An antibody Fv against a Rhizobiaceae mobile element protein

The surface this antibody covers on its target, a mobile element protein from Rhizobiaceae, consists of a helix, the loop that follows it, and neighbouring strands and loops. Its chemistry is mixed, with leucines and aromatic rings lying among acidic and other polar side chains.

Target sequence: MEAVTLVLTVCLLSAPERCQEEILRLEDTGSVTQCMFRSVMYIAAWSEQHPALRVKKWHCKLPDIGRTI

Starting Fv: VH: QVQLQESGPGLVKPSETLSLTCTVSGFSPSTSSVHWVRQAPGKGLEWLGVIYKAIIKSYNTPFTSRLTISVDTSKNQFSLKLSSVTAADTAVYYCARTERGVIDHWGQGTLVTVSS VL: EIVLTQSPDFQSVTPKEKVTITCRASQSVYGQLHWYQQKPDQSPKLLIKHASTLESGIPSRFSGSGSGTDFTLTINSLEAEDAATYYCQQNFSTLKTFGQGTKLEIK

Computed backbone of the complex, before any changes:
């Protein structure tokens, strides 16, 4: 089962046009709604530990919960 | 005074789960981040993963399917579980604290040997 | 994954000499590079943070320099107690990595 993922687009403070994606796996989160609700806390915790980078945008990815039969 | 102390079984059989505890003092688990790092005998340091401020986790890519890091903030304890171990998992295991992204304090380490 | 490659892997050195250890990153880490010392049978100890900032309590004979991809740890007058293995470590991205280590021994 794929866990819900928070995808961050982060950019250099020193060169804001240079950006990359960072991926956070959320083992304790099974829904996009819960991920979105908590996302501000996740971003704050991550940002404190990565002083050269700033989060410009983010989104939560839905786990693969199955397909319509 | 920041302190971290690892503890665990010392010997684990192949295919079983390695379980370790890191007890901390001098800082709050909810306001700091703790990394797990290991070192096979005679080898270099290998980063395993981190739990950020008791909120989110990141694991090194080879371990994403076998590794679980957790915390009990009321007990000031971090835990590591590594499933399906082999002899390649024999190492000294460290827990370590970060301040603003810099690992500044390390536990003493605990040796885990995987052997039949 | 950001790979950190240290050079040399091993060096036998004489006290009082200047020692230089390098760390090359596979991509820029923008000064988010740290140096650790590990003496035999001990835990690693932080020496230098953010490429060049000496950690409190570390002797001034240690210094660090570099930015981007190329970093250097220098010991300006080696002492016998500096026999240890030295590691660089990056904290630029979410996935952290260590260099493979540089072992210094005293002749």
């Amino acid at each position: 089962m794929e866990a819900v993922t928070l995808v961050l687009t982060v950019c250099l403070l020193s060169a804001p046009e240079r950006c990359q994606e960072e991926i956070l796996r959320l083992e304790d989160t099974g829904s996009v709604t819960q991920c979105m609700f908590r996302s501000v806390m996740y971003i704050a915790a991550w940002s404190e530990q990565h002083p050269a980078l700033r989060v410009k945008k983010w989104h939560c990815k839905l786990p693969d919960i199955g397909r319509t039969i | 005074q920041v302190q971290l102390q690892e503890s665990g079984p010392g010997l684990v059989k192949p295919s079983e789960t390695l379980s370790l505890t890191c007890t901390v003092s001098g800082f709050s688990p909810s306001t700091s981040s703790v990394h797990w790092v290991r070192q096979a005998p005679g080898k270099g340091l290998e980063w395993l993963g981190v739990i950020y401020k008791a909120i989110i986790k990141s694991y090194n890519t080879p371990f994403t399917s076998r590794l679980t890091i957790s915390v009990d903030t009321s007990k000031n304890q971090f835990s590591l579980k590594l499933s399906s171990v082999t002899a390649a998992d024999t190492a000294v295991y460290y827990c370590a604290r970060t301040e603003r992204g810099v690992i500044d304090h390390w536990g003493q380490g605990t040796l885990v040997t995987v052997s039949s | 994954e950001i790979v950190l490659t240290q050079s040399p892997d091993f060096q036998s050195v004489t006290p009082k000499e200047k020692v230089t250890i390098t760390c090359r990153a596979s991509q820029s880490v923008y000064g988010q590079l740290h140096w650790y010392q590990q003496k035999p049978d001990q835990s690693p100890k932080l020496l230098i943070k953010h490429a060049s900032t000496l950690e409190s309590g570390i002797p001034s004979r240690f210094s660090g320099s570099g930015s981007g991809t190329d970093f250097t740890l220098t010991i300006n007058s080696l002492e016998a107690e500096d026999a240890a293995t030295y590691y660089c470590q990056q904290n630029f991205s979410t996935l952290k990595t260590f260099g493979q280590g540089t072992k210094l021994e005293i002749k």

Binder residues carry the prefix H: for the heavy chain or L: for the light chain, and target residues have no prefix. Numbering runs sequentially along each chain, without an antibody numbering scheme. The target's helix presents Y42, A45, W46, E48 and Q49, followed by H50, P51 and A52 in the loop. The strands contribute L12, E22 and L24, and another loop carries E27 and D28.

All structures and outcomes here are computed, so better and worse refer to predicted interface scores and never to measured affinity. Each variant is made from the best design so far, called the parent, and compared with it.

1. The edit is T to I at position L:94, in CDR-L3. The threonine hydrogen bonds to E22 and W46, and its backbone also bonds to E22. The variant is predicted to bind far worse and is dropped. Isoleucine rests against L24, but the hydrogen bonds vanish and H:I56 loses its own contact with L24. A hydrocarbon side chain here probably leaves the target's polar groups without a partner.

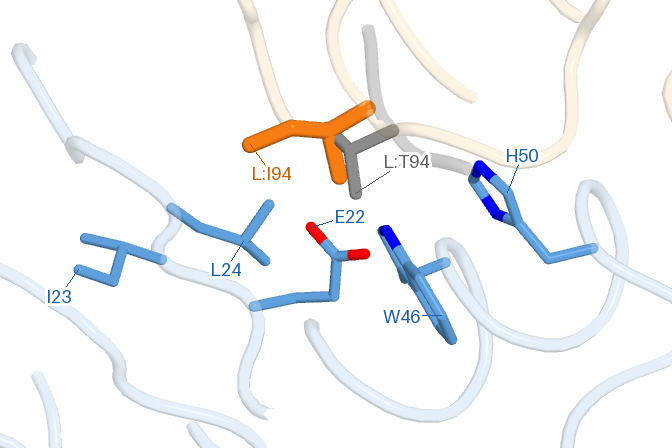
T to I at L:94 near E22, L24, W46 and H50, with the old side chain gray, the new one orange and target residues blue. The close-ups each come from a single predicted structure, whose polar contacts are dashed; the text counts only contacts that most of the models share.

2. In CDR-H2, Y to R at position H:52 replaces a ring that lies against W46, Q49 and H50. The result is far inferior by the score, and the parent stays. The variant cannot be placed reliably on the target, so there are no new contacts to interpret. One possibility is that a long, positively charged side chain fits poorly here, next to H:K53.

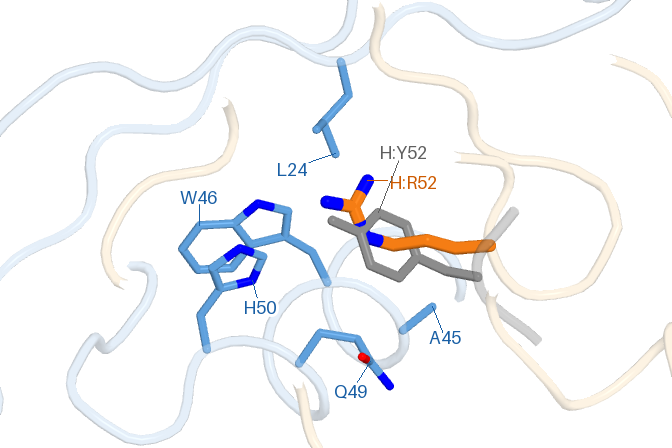
Y to R at H:52, with A45, W46, Q49 and H50.

3. T to L at position L:94 exchanges the threonine that bonds to E22 and W46 for a larger side chain, branched farther from the backbone. Predicted binding is much worse, and the edit is discarded. The modelled complex is too uncertain to read, but leucine, like isoleucine, has no polar group to stand in for the hydroxyl, which may explain both results.

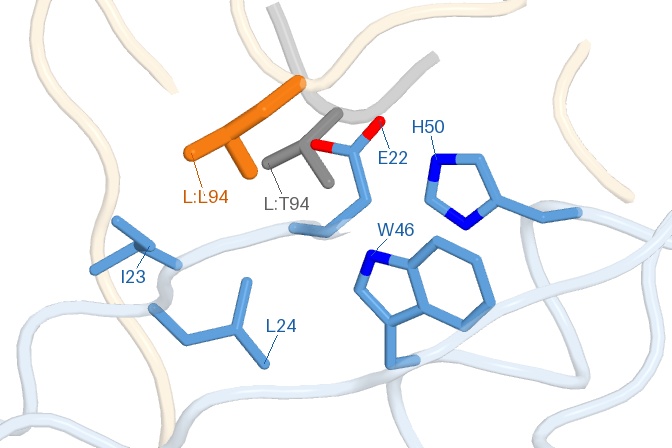
T to L at L:94, with E22, L24, W46 and H50.

4. R to I at position H:100 changes a CDR-H3 arginine that only grazes E48, Q49 and P51. The score is about level, so the parent is retained. Isoleucine brushes E48 and Q49 just as lightly, suggesting that little depends on this side chain or its charge.

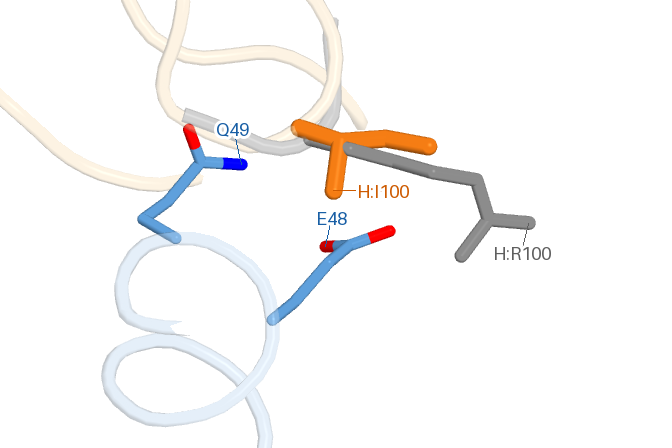
R to I at H:100, beside E48 and Q49.

5. S to I at position H:58 enlarges a CDR-H2 residue that scarcely reaches L24. This variant is predicted to bind better and becomes the parent. Isoleucine packs against L24, while H:S33 gains a hydrogen bond to Q49, and H:Y52 meets A45 and bonds to H50. The benefit may come from covering a hydrophobic residue, from settling the neighbouring loops, or from both.

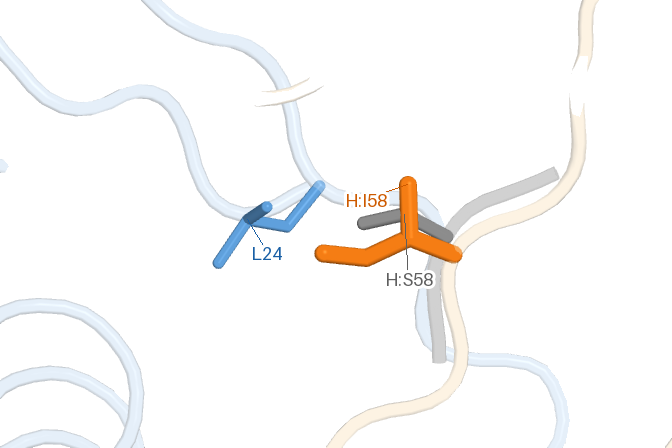
S to I at H:58, beside L24.

6. I to L at position H:56 moves a methyl branch in a side chain nestled among L24, Y42, A45 and W46. The variant is superior by the score, and the edit is carried forward. Leucine touches the same residues, while the bond from H:Y52 to H50 and the contact of H:I55 with Y42 disappear. The contacts do not explain the gain, though leucine's shape may suit this hydrophobic patch.

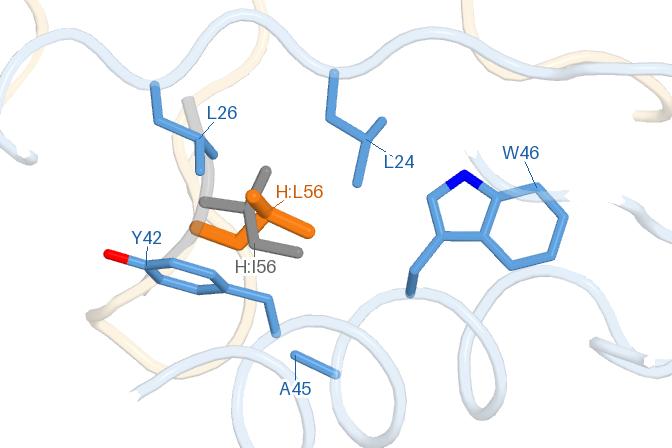
I to L at H:56, among L24, Y42, A45 and W46.

7. K to R at position H:57 alters a lysine that leans on E27 and forms a salt bridge with it. Predicted binding is essentially unchanged, and lysine stays. Arginine pairs with D28 instead. The hydrogen bonds from H:S33 to Q49 and H:Y59 to E27 are lost, as is the contact of H:L56 with A45. This acidic loop seems to accept either positive side chain.

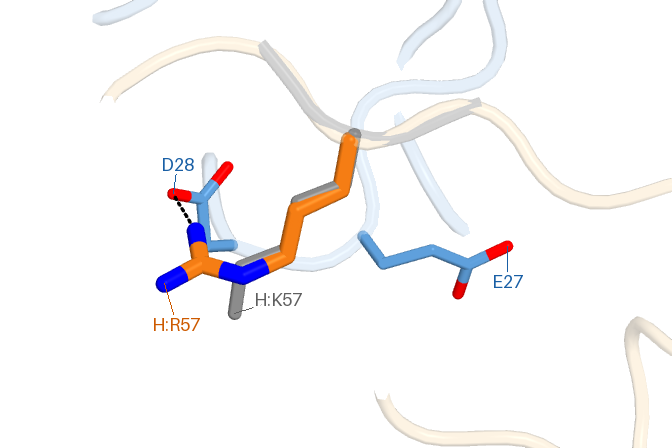
K to R at H:57, with E27 and D28.

8. T to H at position L:94 puts a polar ring where threonine bonds to E22 and W46. The variant is predicted to bind worse and is set aside. Histidine preserves the bonding to E22, adds a bond to the backbone of I23 and presses against E22 and L24, but has no bond to W46. Elsewhere, H:Y52 and H:L56 come away from A45, and L:F92 from L12. The ring probably supplies useful polarity at the price of too much bulk.

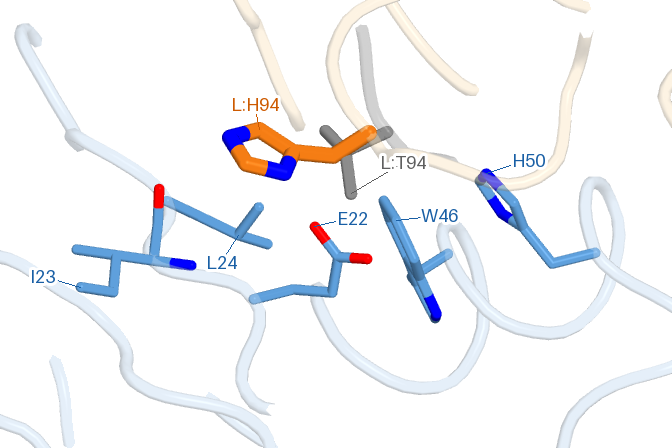
T to H at L:94, with E22, I23, L24 and W46.

9. This variant combines P to V at position H:29 and A to S at position H:54, in CDR-H1 and CDR-H2. Neither original residue touches the target consistently. The pair ties with the parent and is not kept. The new residues make no lasting contact either. H:T98 gains a bond to Q49, while H:K53 loses packing with E48 and H:L56 with A45, apparently to little net effect.

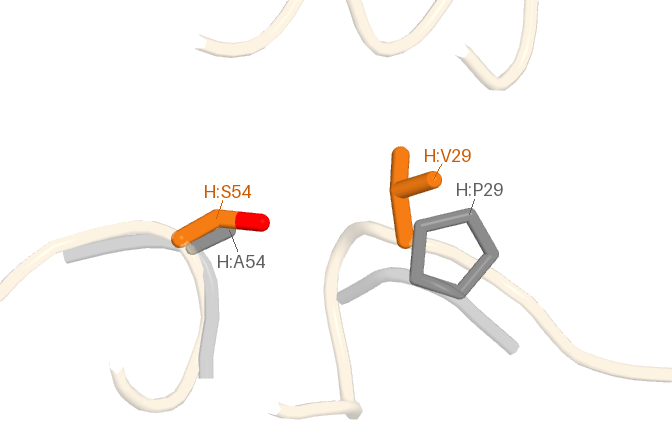
P to V at H:29 and A to S at H:54, with no target residue near enough to draw.

10. In CDR-L1, Q to I at position L:32 replaces a glutamine resting on A52. The score hardly moves, and the parent stands. Isoleucine also rests on A52, so the amide appears dispensable. New packing of H:S33 with Q49 and H:R100 with P51 may offset the loss of contacts from L:F92 to L12 and from the L:S93 backbone to H50.

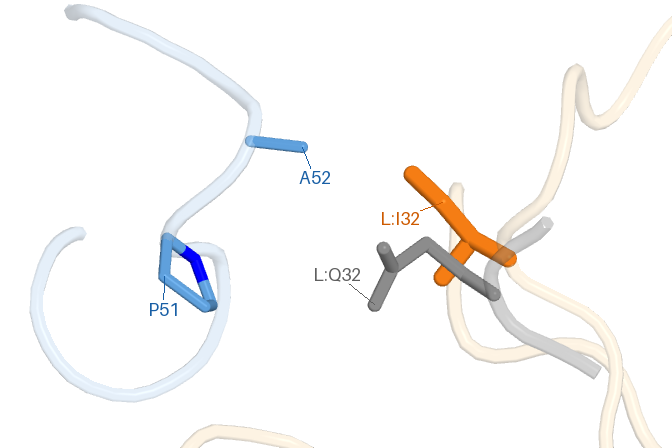
Q to I at L:32, beside P51 and A52.

11. Y to E at position H:52 substitutes an acid for the ring that now covers A45, W46, Q49 and H50. The variant is predicted to bind about as well as the parent, which keeps its tyrosine. Glutamate packs only against Q49, and the contacts do not show why that costs so little. Since the ring can be spared here, the trouble in variant 2 more likely lies in arginine's charge or length, although the parents differ.

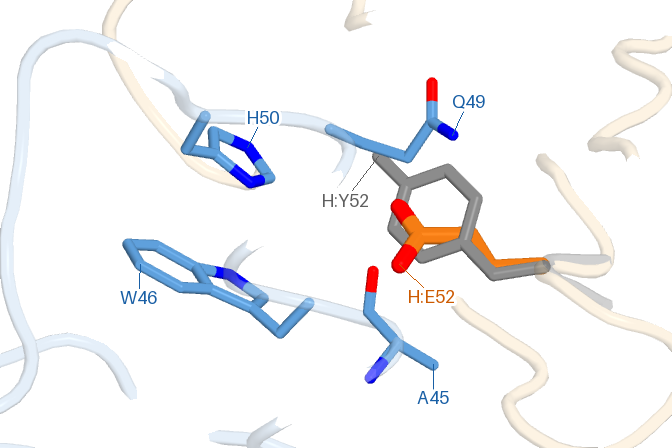
Y to E at H:52, with A45, W46, Q49 and H50.

12. Y to F at position H:59 removes the hydroxyl from a tyrosine that both lies against E27 and hydrogen bonds to it. The score is comparable, and the edit is not adopted. Phenylalanine keeps the packing without the bond. Among other shifts, H:K57 moves its packing from E27 to D28 and H:T98 bonds to Q49. The hydroxyl seems to add little, perhaps because water can serve E27 equally well.

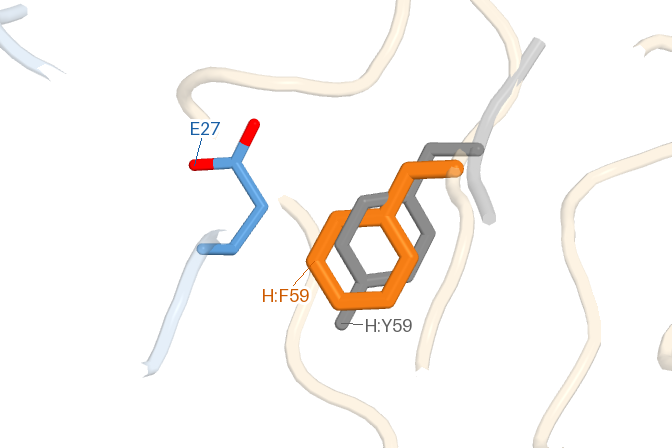
Y to F at H:59, beside E27.

13. Two edits come together: I to F at position H:103 and K to F at position L:96. The CDR-H3 isoleucine has no stable target contact, while the CDR-L3 lysine hydrogen bonds to H50. The variant is predicted to bind better, and both edits pass into the parent. L:F96 packs against H50, and H:F103 stays off the target. H:Y52 bonds to H50, H:T98 bonds to Q49 and H:S33 packs against Q49, though some contacts with A45 and Q20 go. A ring may suit H50 better than a flexible charge does, or H:F103 may support the loops from within, but neither edit is tested alone.

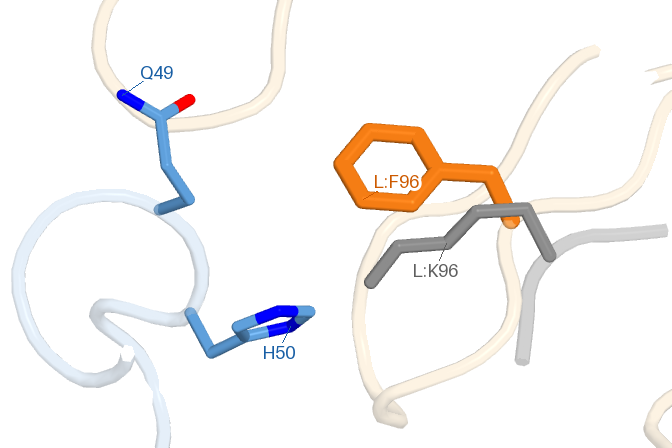
K to F at L:96, with Q49 and H50.

14. Y to A at position H:59 is paired with Y to F at position L:30. The first tyrosine packs and bonds with E27, and the second lies on L12. This combination is inferior by the score and is dropped. Alanine loses touch with E27, phenylalanine remains on L12, and L:T94 picks up a contact with L24. The cost could come from shrinking H:59, from removing the L:30 hydroxyl, or from the two together.

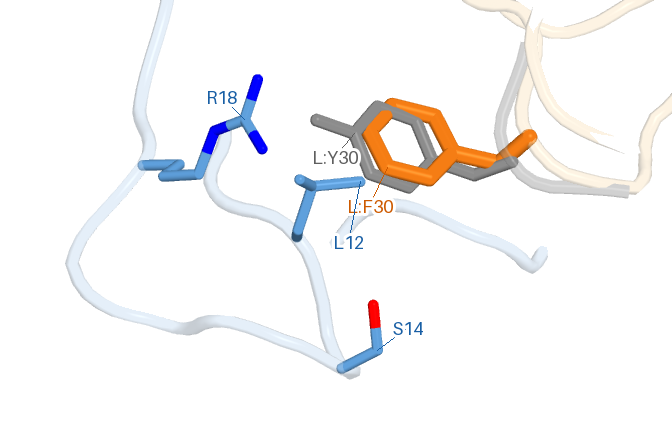
Y to F at L:30, with L12, S14 and R18.

15. I to V at position H:55 trims a side chain that touches M41 and Y42 on the helix. Predicted binding holds steady, and isoleucine is retained. Valine reaches only M41, which suggests that this position's contact with Y42 contributes little.

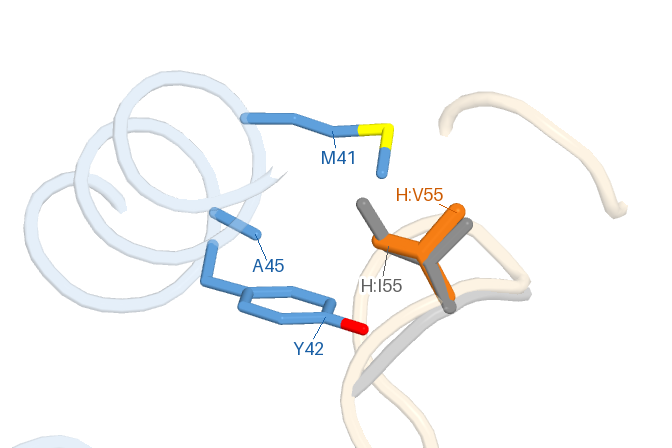
I to V at H:55, with M41, Y42 and A45.

16. S to N at position H:33 accompanies R to W at position H:100. The serine packs and bonds with Q49, and the arginine now rests on P51. The variant scores about the same as the parent, so neither edit is kept. Asparagine still touches Q49 but bonds to E48, tryptophan lies against E48, and H:I58 regains contact with L24. The new interactions seem to be worth roughly as much as the old.

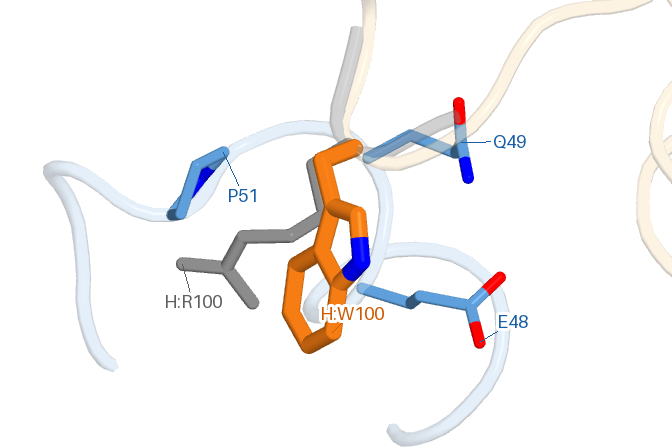
R to W at H:100, with E48, Q49 and P51.

17. In CDR-H3, T to V at position H:98 swaps a hydroxyl for a methyl group on a residue that hydrogen bonds to Q49. The variant is predicted to bind worse, and threonine stays. Valine only skims Q49. The H:R100 backbone gains a bond to that residue, but H:S33 loses its packing there, and H:Y52 comes away from A45 and W46. Because valine and threonine are so similar in shape, the missing hydroxyl is the likely cause.

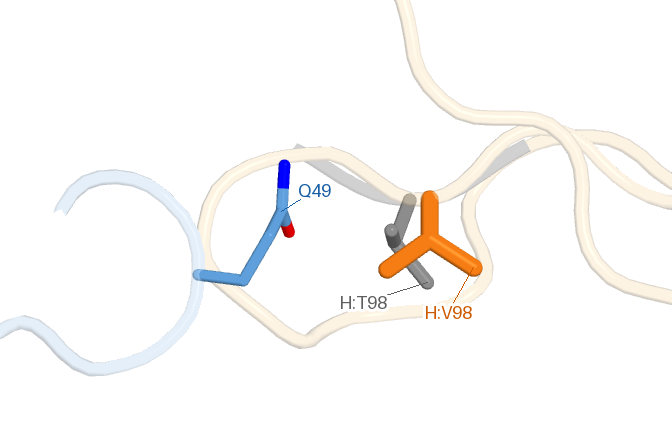
T to V at H:98, beside Q49.

18. Y to N at position H:59 puts a small amide in place of the tyrosine that packs and bonds with E27. The score shows no real change, and the parent remains. Asparagine has no persistent target contact, so touching E27 from here appears optional. That casts some suspicion on the L:30 edit in variant 14, although alanine and asparagine need not behave alike.

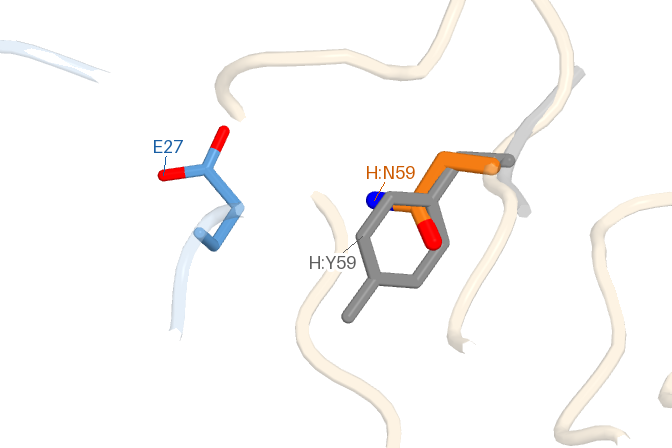
Y to N at H:59, beside E27.

The best design overall is variant 13. It carries S to I at position H:58, I to L at position H:56, I to F at position H:103 and K to F at position L:96. It is predicted to bind far better than the starting Fv, and its interface is modelled with confidence.

Final Fv: VH: QVQLQESGPGLVKPSETLSLTCTVSGFSPSTSSVHWVRQAPGKGLEWLGVIYKAILKIYNTPFTSRLTISVDTSKNQFSLKLSSVTAADTAVYYCARTERGVFDHWGQGTLVTVSS VL: EIVLTQSPDFQSVTPKEKVTITCRASQSVYGQLHWYQQKPDQSPKLLIKHASTLESGIPSRFSGSGSGTDFTLTINSLEAEDAATYYCQQNFSTLFTFGQGTKLEIK

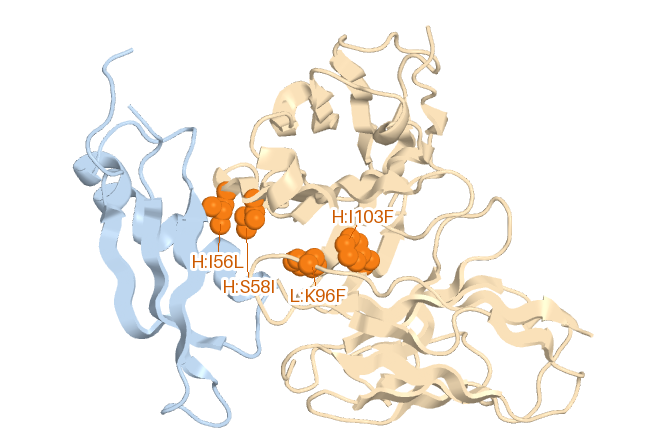
The whole final complex, with the target pale blue, the binder pale orange and the side chains that differ from the start as orange spheres.

What does this target want from a binder? The predictions favor small hydrogen bonding side chains at two polar sites: threonine at L:94 for E22 and W46, and threonine at H:98 for Q49. In the final model, Q49 is also held by H:S33, the H:G101 backbone and L:N91.

Around these sites, the predictions favor hydrophobic packing. Leucine at H:56 covers L24, Y42 and W46, and isoleucine is preferred to serine at H:58, although its contact with L24 comes and goes. Phenylalanine at L:96, against H50, is favored jointly with phenylalanine at H:103. L:Y30 and L:F92 cover L12, while H:K53 meets E48 and a positive side chain at H:57 meets the acidic loop at E27 and D28. Positions L:32, H:55, H:59 and H:100 each tolerate the single edits tried.

The predictions argue against hydrocarbon or bulky replacements at L:94, losing the hydroxyl at H:98, and combining alanine at H:59 with phenylalanine at L:30. At H:52 they accept tyrosine or glutamate and strongly disfavor arginine.